# Side-chain replacements in a nanobody against a bacterial hemerythrin-like domain-containing protein

Target sequence: MRMPNHNIPERIGSAQHYEVLISKQEQICHRLELLADQLPDRIDTLAATTLADALYPTLRTCQDLEEAYVFPIILKWDRTLGPTVARLRAEHVEDEEHASVVAEAVTHFARSPRHADAERLGYLIRGLFQPLMRHSAFDRDIILPLYCRAGEPYS

Starting nanobody (VHH) sequence: EVQLVESGGGVVQPGGSLRLSCAASGFTFSDYDMYWYRQAAGIERELIASIDPNELIDYVDSVKGRFTISRDNSENTMYLQMNSLRAEDTGLYYCAAFRVNPETKRFLEYWGQGTLVTVSS

Modelled complex:
Amino acid sequence: MRMPNHNIPERIGSAQHYEVLISKQEQICHRLELLADQLPDRIDTLAATTLADALYPTLRTCQDLEEAYVFPIILKWDRTLGPTVARLRAEHVEDEEHASVVAEAVTHFARSPRHADAERLGYLIRGLFQPLMRHSAFDRDIILPLYCRAGEPYS
Amino acid sequence: EVQLVESGGGVVQPGGSLRLSCAASGFTFSDYDMYWYRQAAGIERELIASIDPNELIDYVDSVKGRFTISRDNSENTMYLQMNSLRAEDTGLYYCAAFRVNPETKRFLEYWGQGTLVTVSS
């Protein structure tokens, strides 16, 4: 068994930094749930557009940190994680694309609210935050602990 | 030239309050994730609070309810309001700025020099 490498960054890209980005992704998911639960009722336009603007950058920041630091380091530590990382990268692509669609739909609805559009918007929002919460839970419960272990010195 | 300059540190009694500022220049402040770290003597820097361009906020448990992070993009300044200070809050407080360039995917990271907070009777 190969022991972990000490290359894990201490500040930007650290396990603590990664945990913060997971937390922000979870916060965005909770705000999406709150928005979806208000439909078809009147929504807070400012809150909705603020959420729409935050959605893509929040996802992308966490995903970019994972792809630049986390995935390379855990793969170096345990190469059998190859299929797991490949699956997570595929989920990043799907979630990024879905986040863009949802952000545009939320922005459009906030500008021109139509009752007929609310059901579709609710499905779009739930179609994003439900799988994204599951993805975030895997990051927190599985990947983050692996990243922490990969940063420990040889014993 | 990029600069982050912390201020507002000082000596305060337990239960007291301080407000830290981080003045930024040389980059587009509104695009950056902003962080407060602290470092007690002999320990690694600890991330304690963060605020992103869309004002999503996170705190470590030990400061939740006592510390409030905020930013003013028009003044290129981040703040940390610290209330109910304890001896264990003593340390050097740093601000940091982080961004992923959306085109190149390069990580950009800047740090201040720190401001000292001492909580003692």

The site on the hemerythrin-like protein comprised a loop around Arg11 and Ile12 and two helical stretches, roughly Gln16 to Arg31 and Thr50 to Tyr69. The nanobody approached it with all three CDRs and part of its framework. Residues are numbered sequentially along each chain, without an antibody numbering scheme. All structures and binding outcomes were computed rather than measured.

## F98Y

The replacement F98Y in CDR3 ranked lower than the starting design. Phe98 had rested against target Ile12 and His17. An added hydroxyl may have been awkward there, but the candidate could not be placed reliably on the target, so the cause remained uncertain.

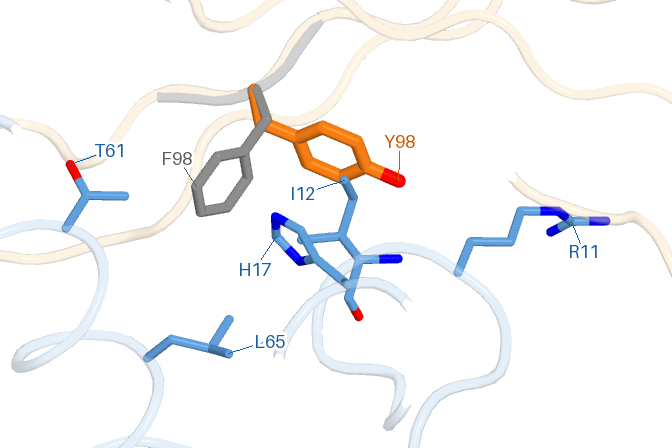
F98Y overlaid on the earlier pose, with the old side chain in gray, the new one in orange and target residues, including Ile12 and His17, in blue. Dashes in these pictures mark polar contacts in a single prediction; a bond that most other predictions lack is treated as absent in the text.

## F98I

Predicted affinity also fell with F98I. Branched isoleucine might cover target Ile12 and His17 less well than a flat ring, although no dependable binding geometry emerged to support this.

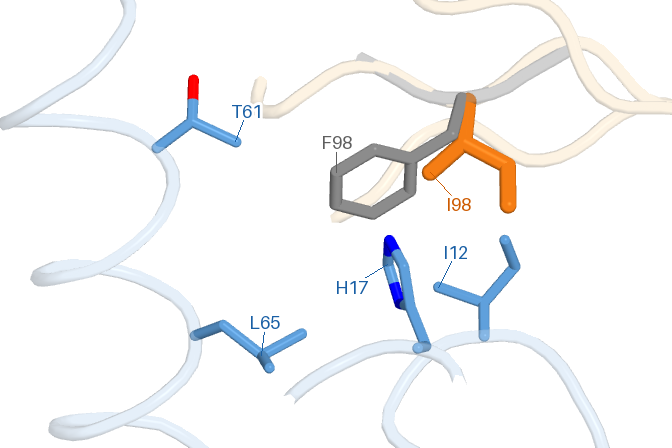
F98I overlaid on the earlier pose, beside target Ile12, His17, Thr61 and Leu65.

## I57A, F98L and P102R

Together, I57A, F98L and P102R came out behind the starting design in the prediction. Besides the ring at 98, they altered Ile57, which made a backbone hydrogen bond to target Gln27, and Pro102, which had no consistent partner. The new pose was too uncertain to interpret, and the starting design remained the current lead.

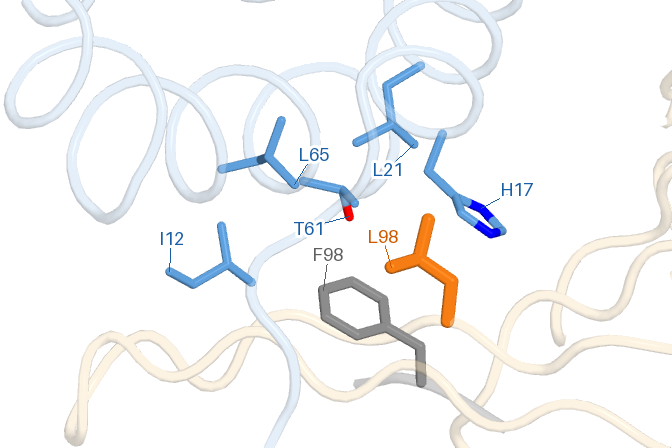
F98L among target Ile12, His17, Leu21, Thr61 and Leu65.

## N54Y

In CDR2, N54Y was predicted to stabilize the complex greatly. Asn54 had contacted only target Ala54, whereas tyrosine spread across target Asp53, Ala54 and Pro57, probably burying more of the helix surface under its broad ring. Binder Glu109 also gained a hydrogen bond to the backbone of target Ile12. This candidate became the current lead.

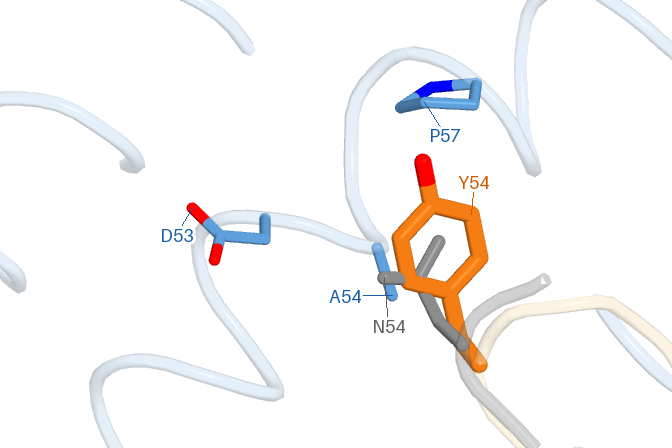
N54Y beside target Asp53, Ala54 and Pro57.

## Y35W, I51Q and I57E

The candidate carrying Y35W, I51Q and I57E was expected to be a much weaker binder than the current lead. Trp35 still lay against target His17 but lacked tyrosine's hydrogen bond to it, and binder Glu109 lost its bond to target Ile12. Contacts at binder positions 51 and 57 were unchanged, though exchanging two isoleucines for polar residues may have unsettled CDR2. The three effects could not be separated.

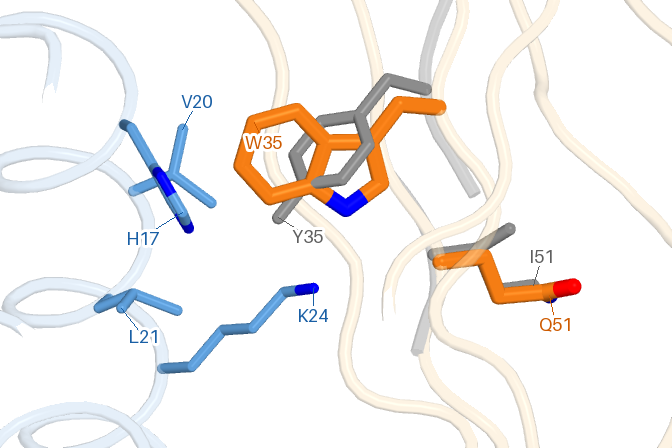
Y35W and I51Q near target His17, Val20, Leu21 and Lys24.

## K105R

Predicted affinity rose with K105R, which was carried forward. Both side chains formed a salt bridge with target Asp64 while lying near the positive charge of target Arg60, but the packing moved from Asp64 to Arg60. Flat guanidinium groups can stack despite their like charge, which may explain the gain. It came even though binder Glu109 lost its hydrogen bond to target Ile12.

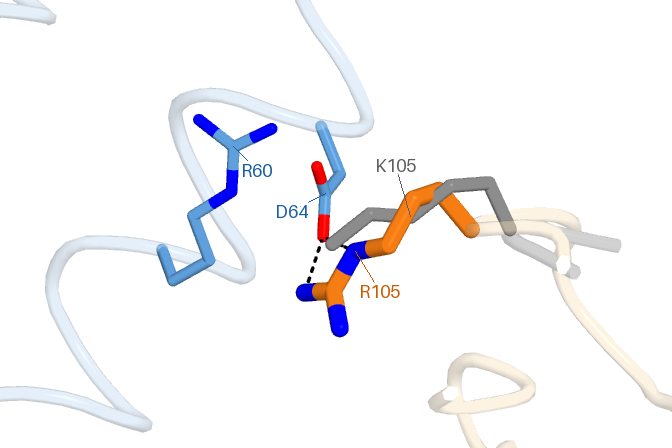
K105R beside target Arg60 and Asp64.

## P53V, N101V and R105K

Combining P53V and N101V with the reversion R105K was predicted to destabilize the complex severely. Lysine kept the salt bridge to target Asp64 but no longer leaned on Arg60. Binder positions 53 and 101 had no persistent target contact before or after, yet Leu56 and Asp58 lost their packing against target Gln27 and Val20, respectively. A change in loop shape may therefore have contributed.

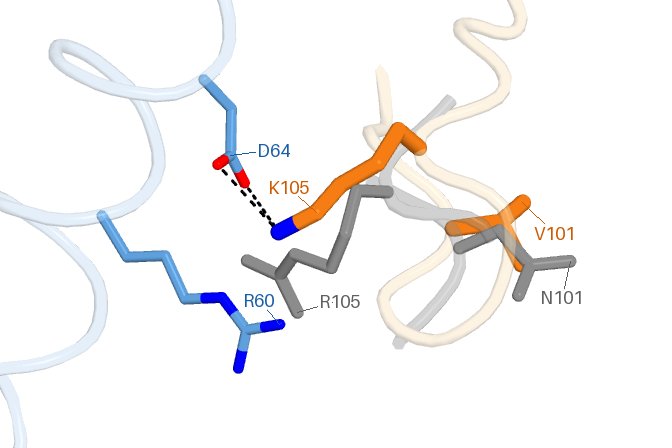
R105K and N101V with target Arg60 and Asp64.

## L56H

The L56H candidate ranked lower than the current lead. Histidine preserved leucine's contacts with target Lys24, Gln27 and Ile28 and added a hydrogen bond to Arg31, while binder Val100 reached target Thr61. These contacts did not explain the decline, which might reflect the cost of partly burying a polar ring.

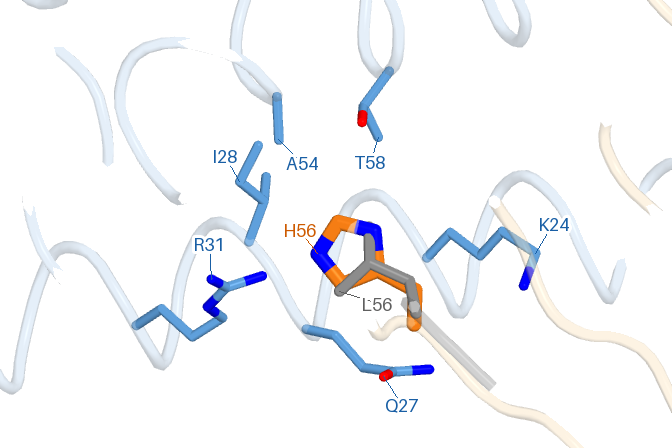
L56H near target Lys24, Gln27, Ile28 and Arg31.

## Y54S

With Y54S, predicted affinity fell sharply. Serine touched only target Ala54, as asparagine had, giving up Asp53 and Pro57. New contacts from binder Arg45 to target Ile8 and from the binder's Pro102 backbone to target Arg60 did not compensate. Both small polar residues thus appeared too short to cover this patch.

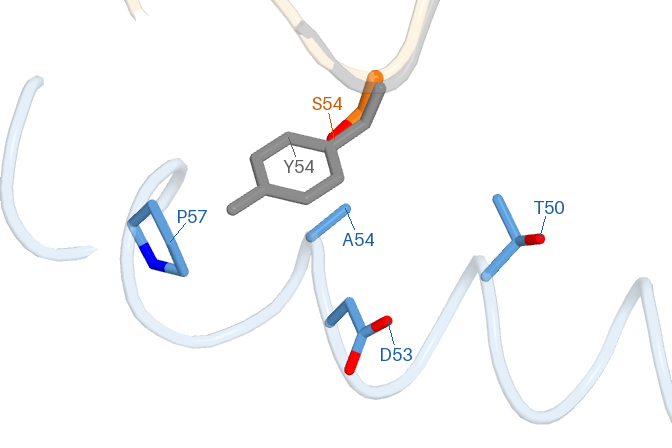
Y54S beside target Thr50, Asp53, Ala54 and Pro57.

## Y54F, F98I and R105K

A candidate with Y54F, F98I and R105K ranked about level with the current lead, which was retained. Phe54 covered the same three target residues as tyrosine, suggesting that the ring mattered more than the hydroxyl. Ile98 touched target Ile12 but lost His17, and Lys105 kept the bridge to target Asp64. Isoleucine at 98, unfavorable alone in the starting design, was thus tolerated in this combination, for reasons the contacts left open.

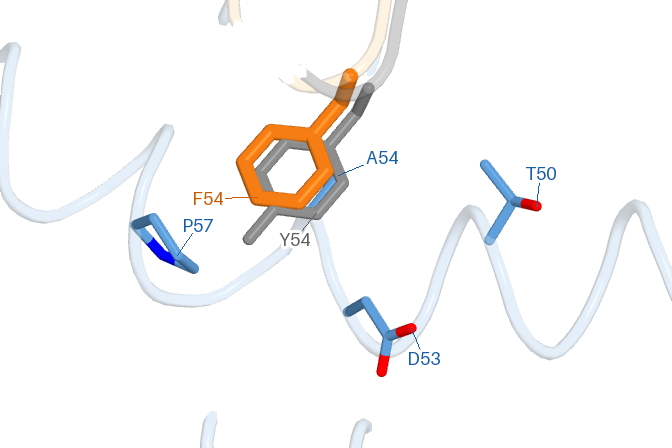
Y54F beside target Thr50, Asp53, Ala54 and Pro57.

## D58N, V100R and L108T

The combination of D58N, V100R and L108T came out ahead in the prediction and became the current lead. Val100 had simply touched target Asp64. The longer, charged arginine formed a salt bridge with it, hydrogen-bonded to target Thr61 and lay against target Arg60 despite their like charge. Asn58 kept the hydrogen bond to target Ser23 and added one to Gln27, while losing contact with Val20. Position 108 only grazed target Ile12 with either residue.

Elsewhere, target Lys24 exchanged a hydrogen bond with binder Ser50 for salt bridges with binder Asp33 and Asp52. Binder Tyr54 gained a hydrogen bond to the backbone of target Asp53 but lost its packing on Pro57. The richer polar network plausibly helped, although no single replacement could be credited.

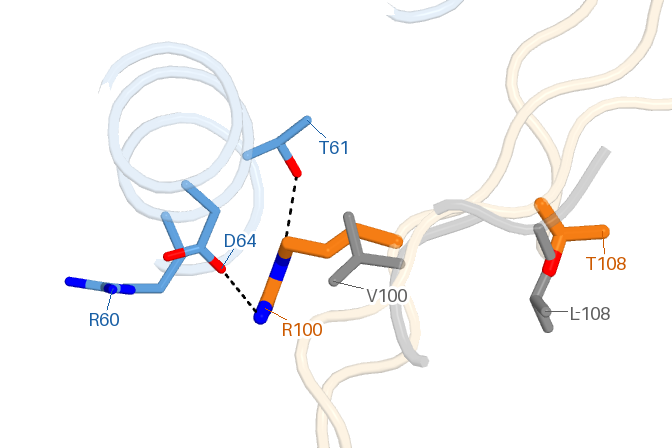
V100R and L108T with target Arg60, Thr61 and Asp64.

## R105Q

Predicted affinity was essentially unchanged by R105Q, which was not adopted. Arg105 had by now bridged to both target Asp64 and Glu67, whereas glutamine merely brushed Arg60 and Asp64. Binder Arg100 also lost its hydrogen bond to target Thr61. Reduced repulsion from target Arg60 may have offset these losses, particularly with Arg100 available to pair with target Asp64.

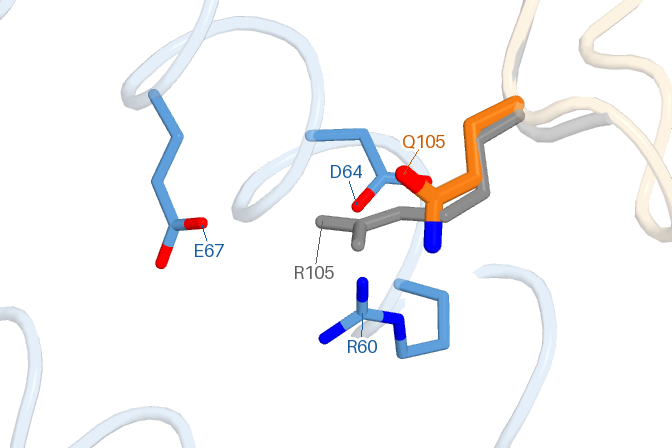
R105Q near target Arg60, Asp64 and Glu67.

## F107N

The replacement F107N ranked far lower than the current lead. Phe107 had nestled among target Ile12, Asp64, Leu65 and Tyr69, and asparagine retained only Ile12. The pose shifted, costing binder Tyr35 and Leu47 their packing on target His17 and Val20, and binder Asn58 its bond to target Gln27. New contacts with target Arg11 did not make up the difference. The ring apparently anchored the nanobody between the target's loop and helix.

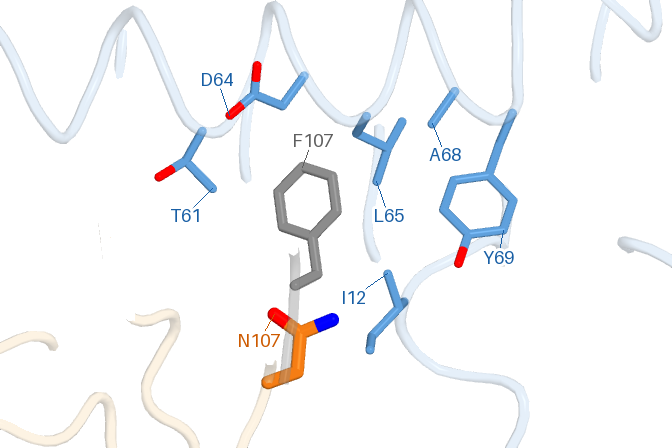
F107N among target Ile12, Asp64, Leu65, Ala68 and Tyr69.

## Y35L

In CDR1, Y35L came out about even in the prediction and was not carried forward. Leucine scarcely reached target His17, losing tyrosine's packing and hydrogen bond, and binder Arg100 lost its bond to target Thr61. Compensation may have come from a new salt bridge between binder Glu44 and target Arg11, and from binder Asn58 settling against target Val20.

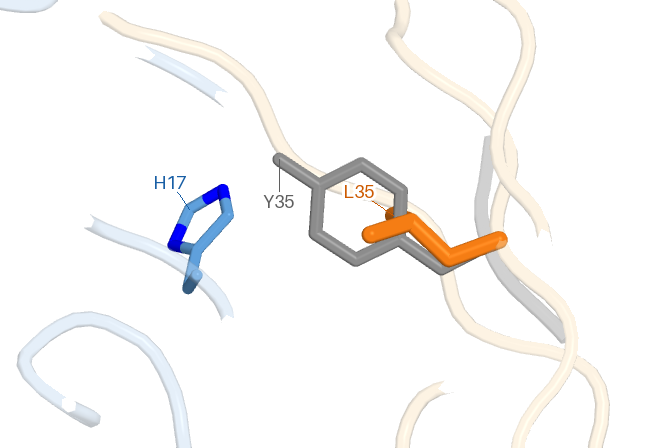
Y35L beside target His17.

## R105Y

The R105Y candidate was expected to be a weaker binder than the current lead. Tyrosine gave up the salt bridges to target Asp64 and Glu67 and made only glancing contact with Arg60 and Asp64. Glutamine had lost the same bridges without penalty, so their loss alone was no explanation. A rigid, bulky ring may have suited these charged surroundings less well.

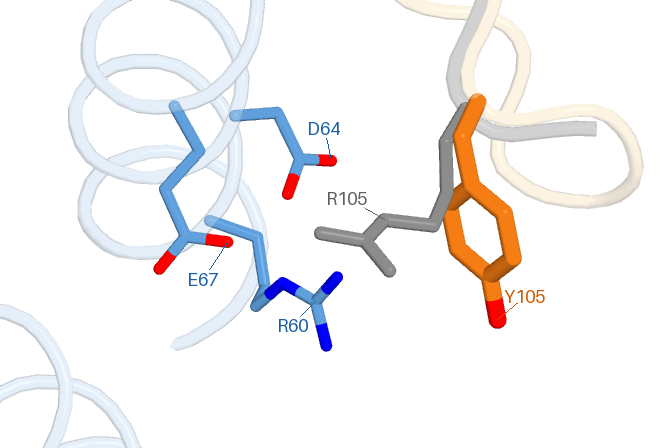
R105Y near target Arg60, Asp64 and Glu67.

## The final design and the target's preferences

The best design overall carried N54Y, D58N, V100R, K105R and L108T. It ranked far higher than the starting design, and its interface was predicted with confidence.

Final sequence: EVQLVESGGGVVQPGGSLRLSCAASGFTFSDYDMYWYRQAAGIERELIASIDPYELINYVDSVKGRFTISRDNSENTMYLQMNSLRAEDTGLYYCAAFRRNPETRRFTEYWGQGTLVTVSS

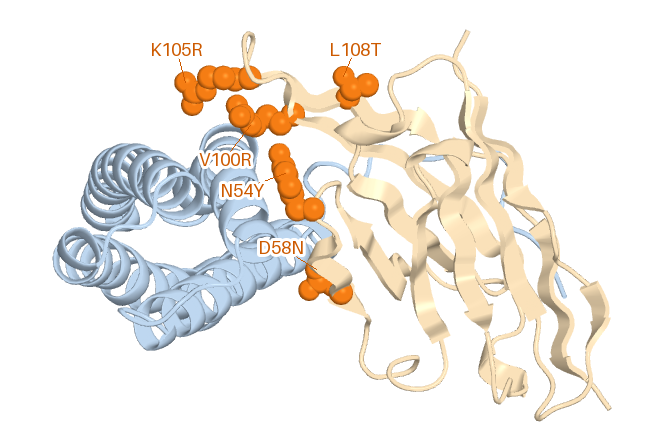
The final complex, with the target in pale blue, the binder in pale orange and side chains differing from the start as orange spheres.

The predictions most clearly favored two aromatic anchors on the binder: position 54 against the target helix at Asp53 and Ala54, and Phe107 against target Ile12, Leu65 and Tyr69. Phenylalanine was the best-supported choice at binder position 98, though on less certain evidence, and leucine was preferred to histidine at 56.

Around these anchors, the predictions favored long polar side chains facing target Asp64. Binder Arg100 was favored as part of a set with Asn58 and Thr108. At 105, arginine outranked lysine, and glutamine matched arginine once that set was present. Position 35 accepted tyrosine or leucine.

The predictions argued against small polar residues at 54 or 107 and tyrosine at 105. They also disfavored the combinations that altered binder Ile51, or Pro53 and Asn101, residues with little target contact that may help hold the loops in shape.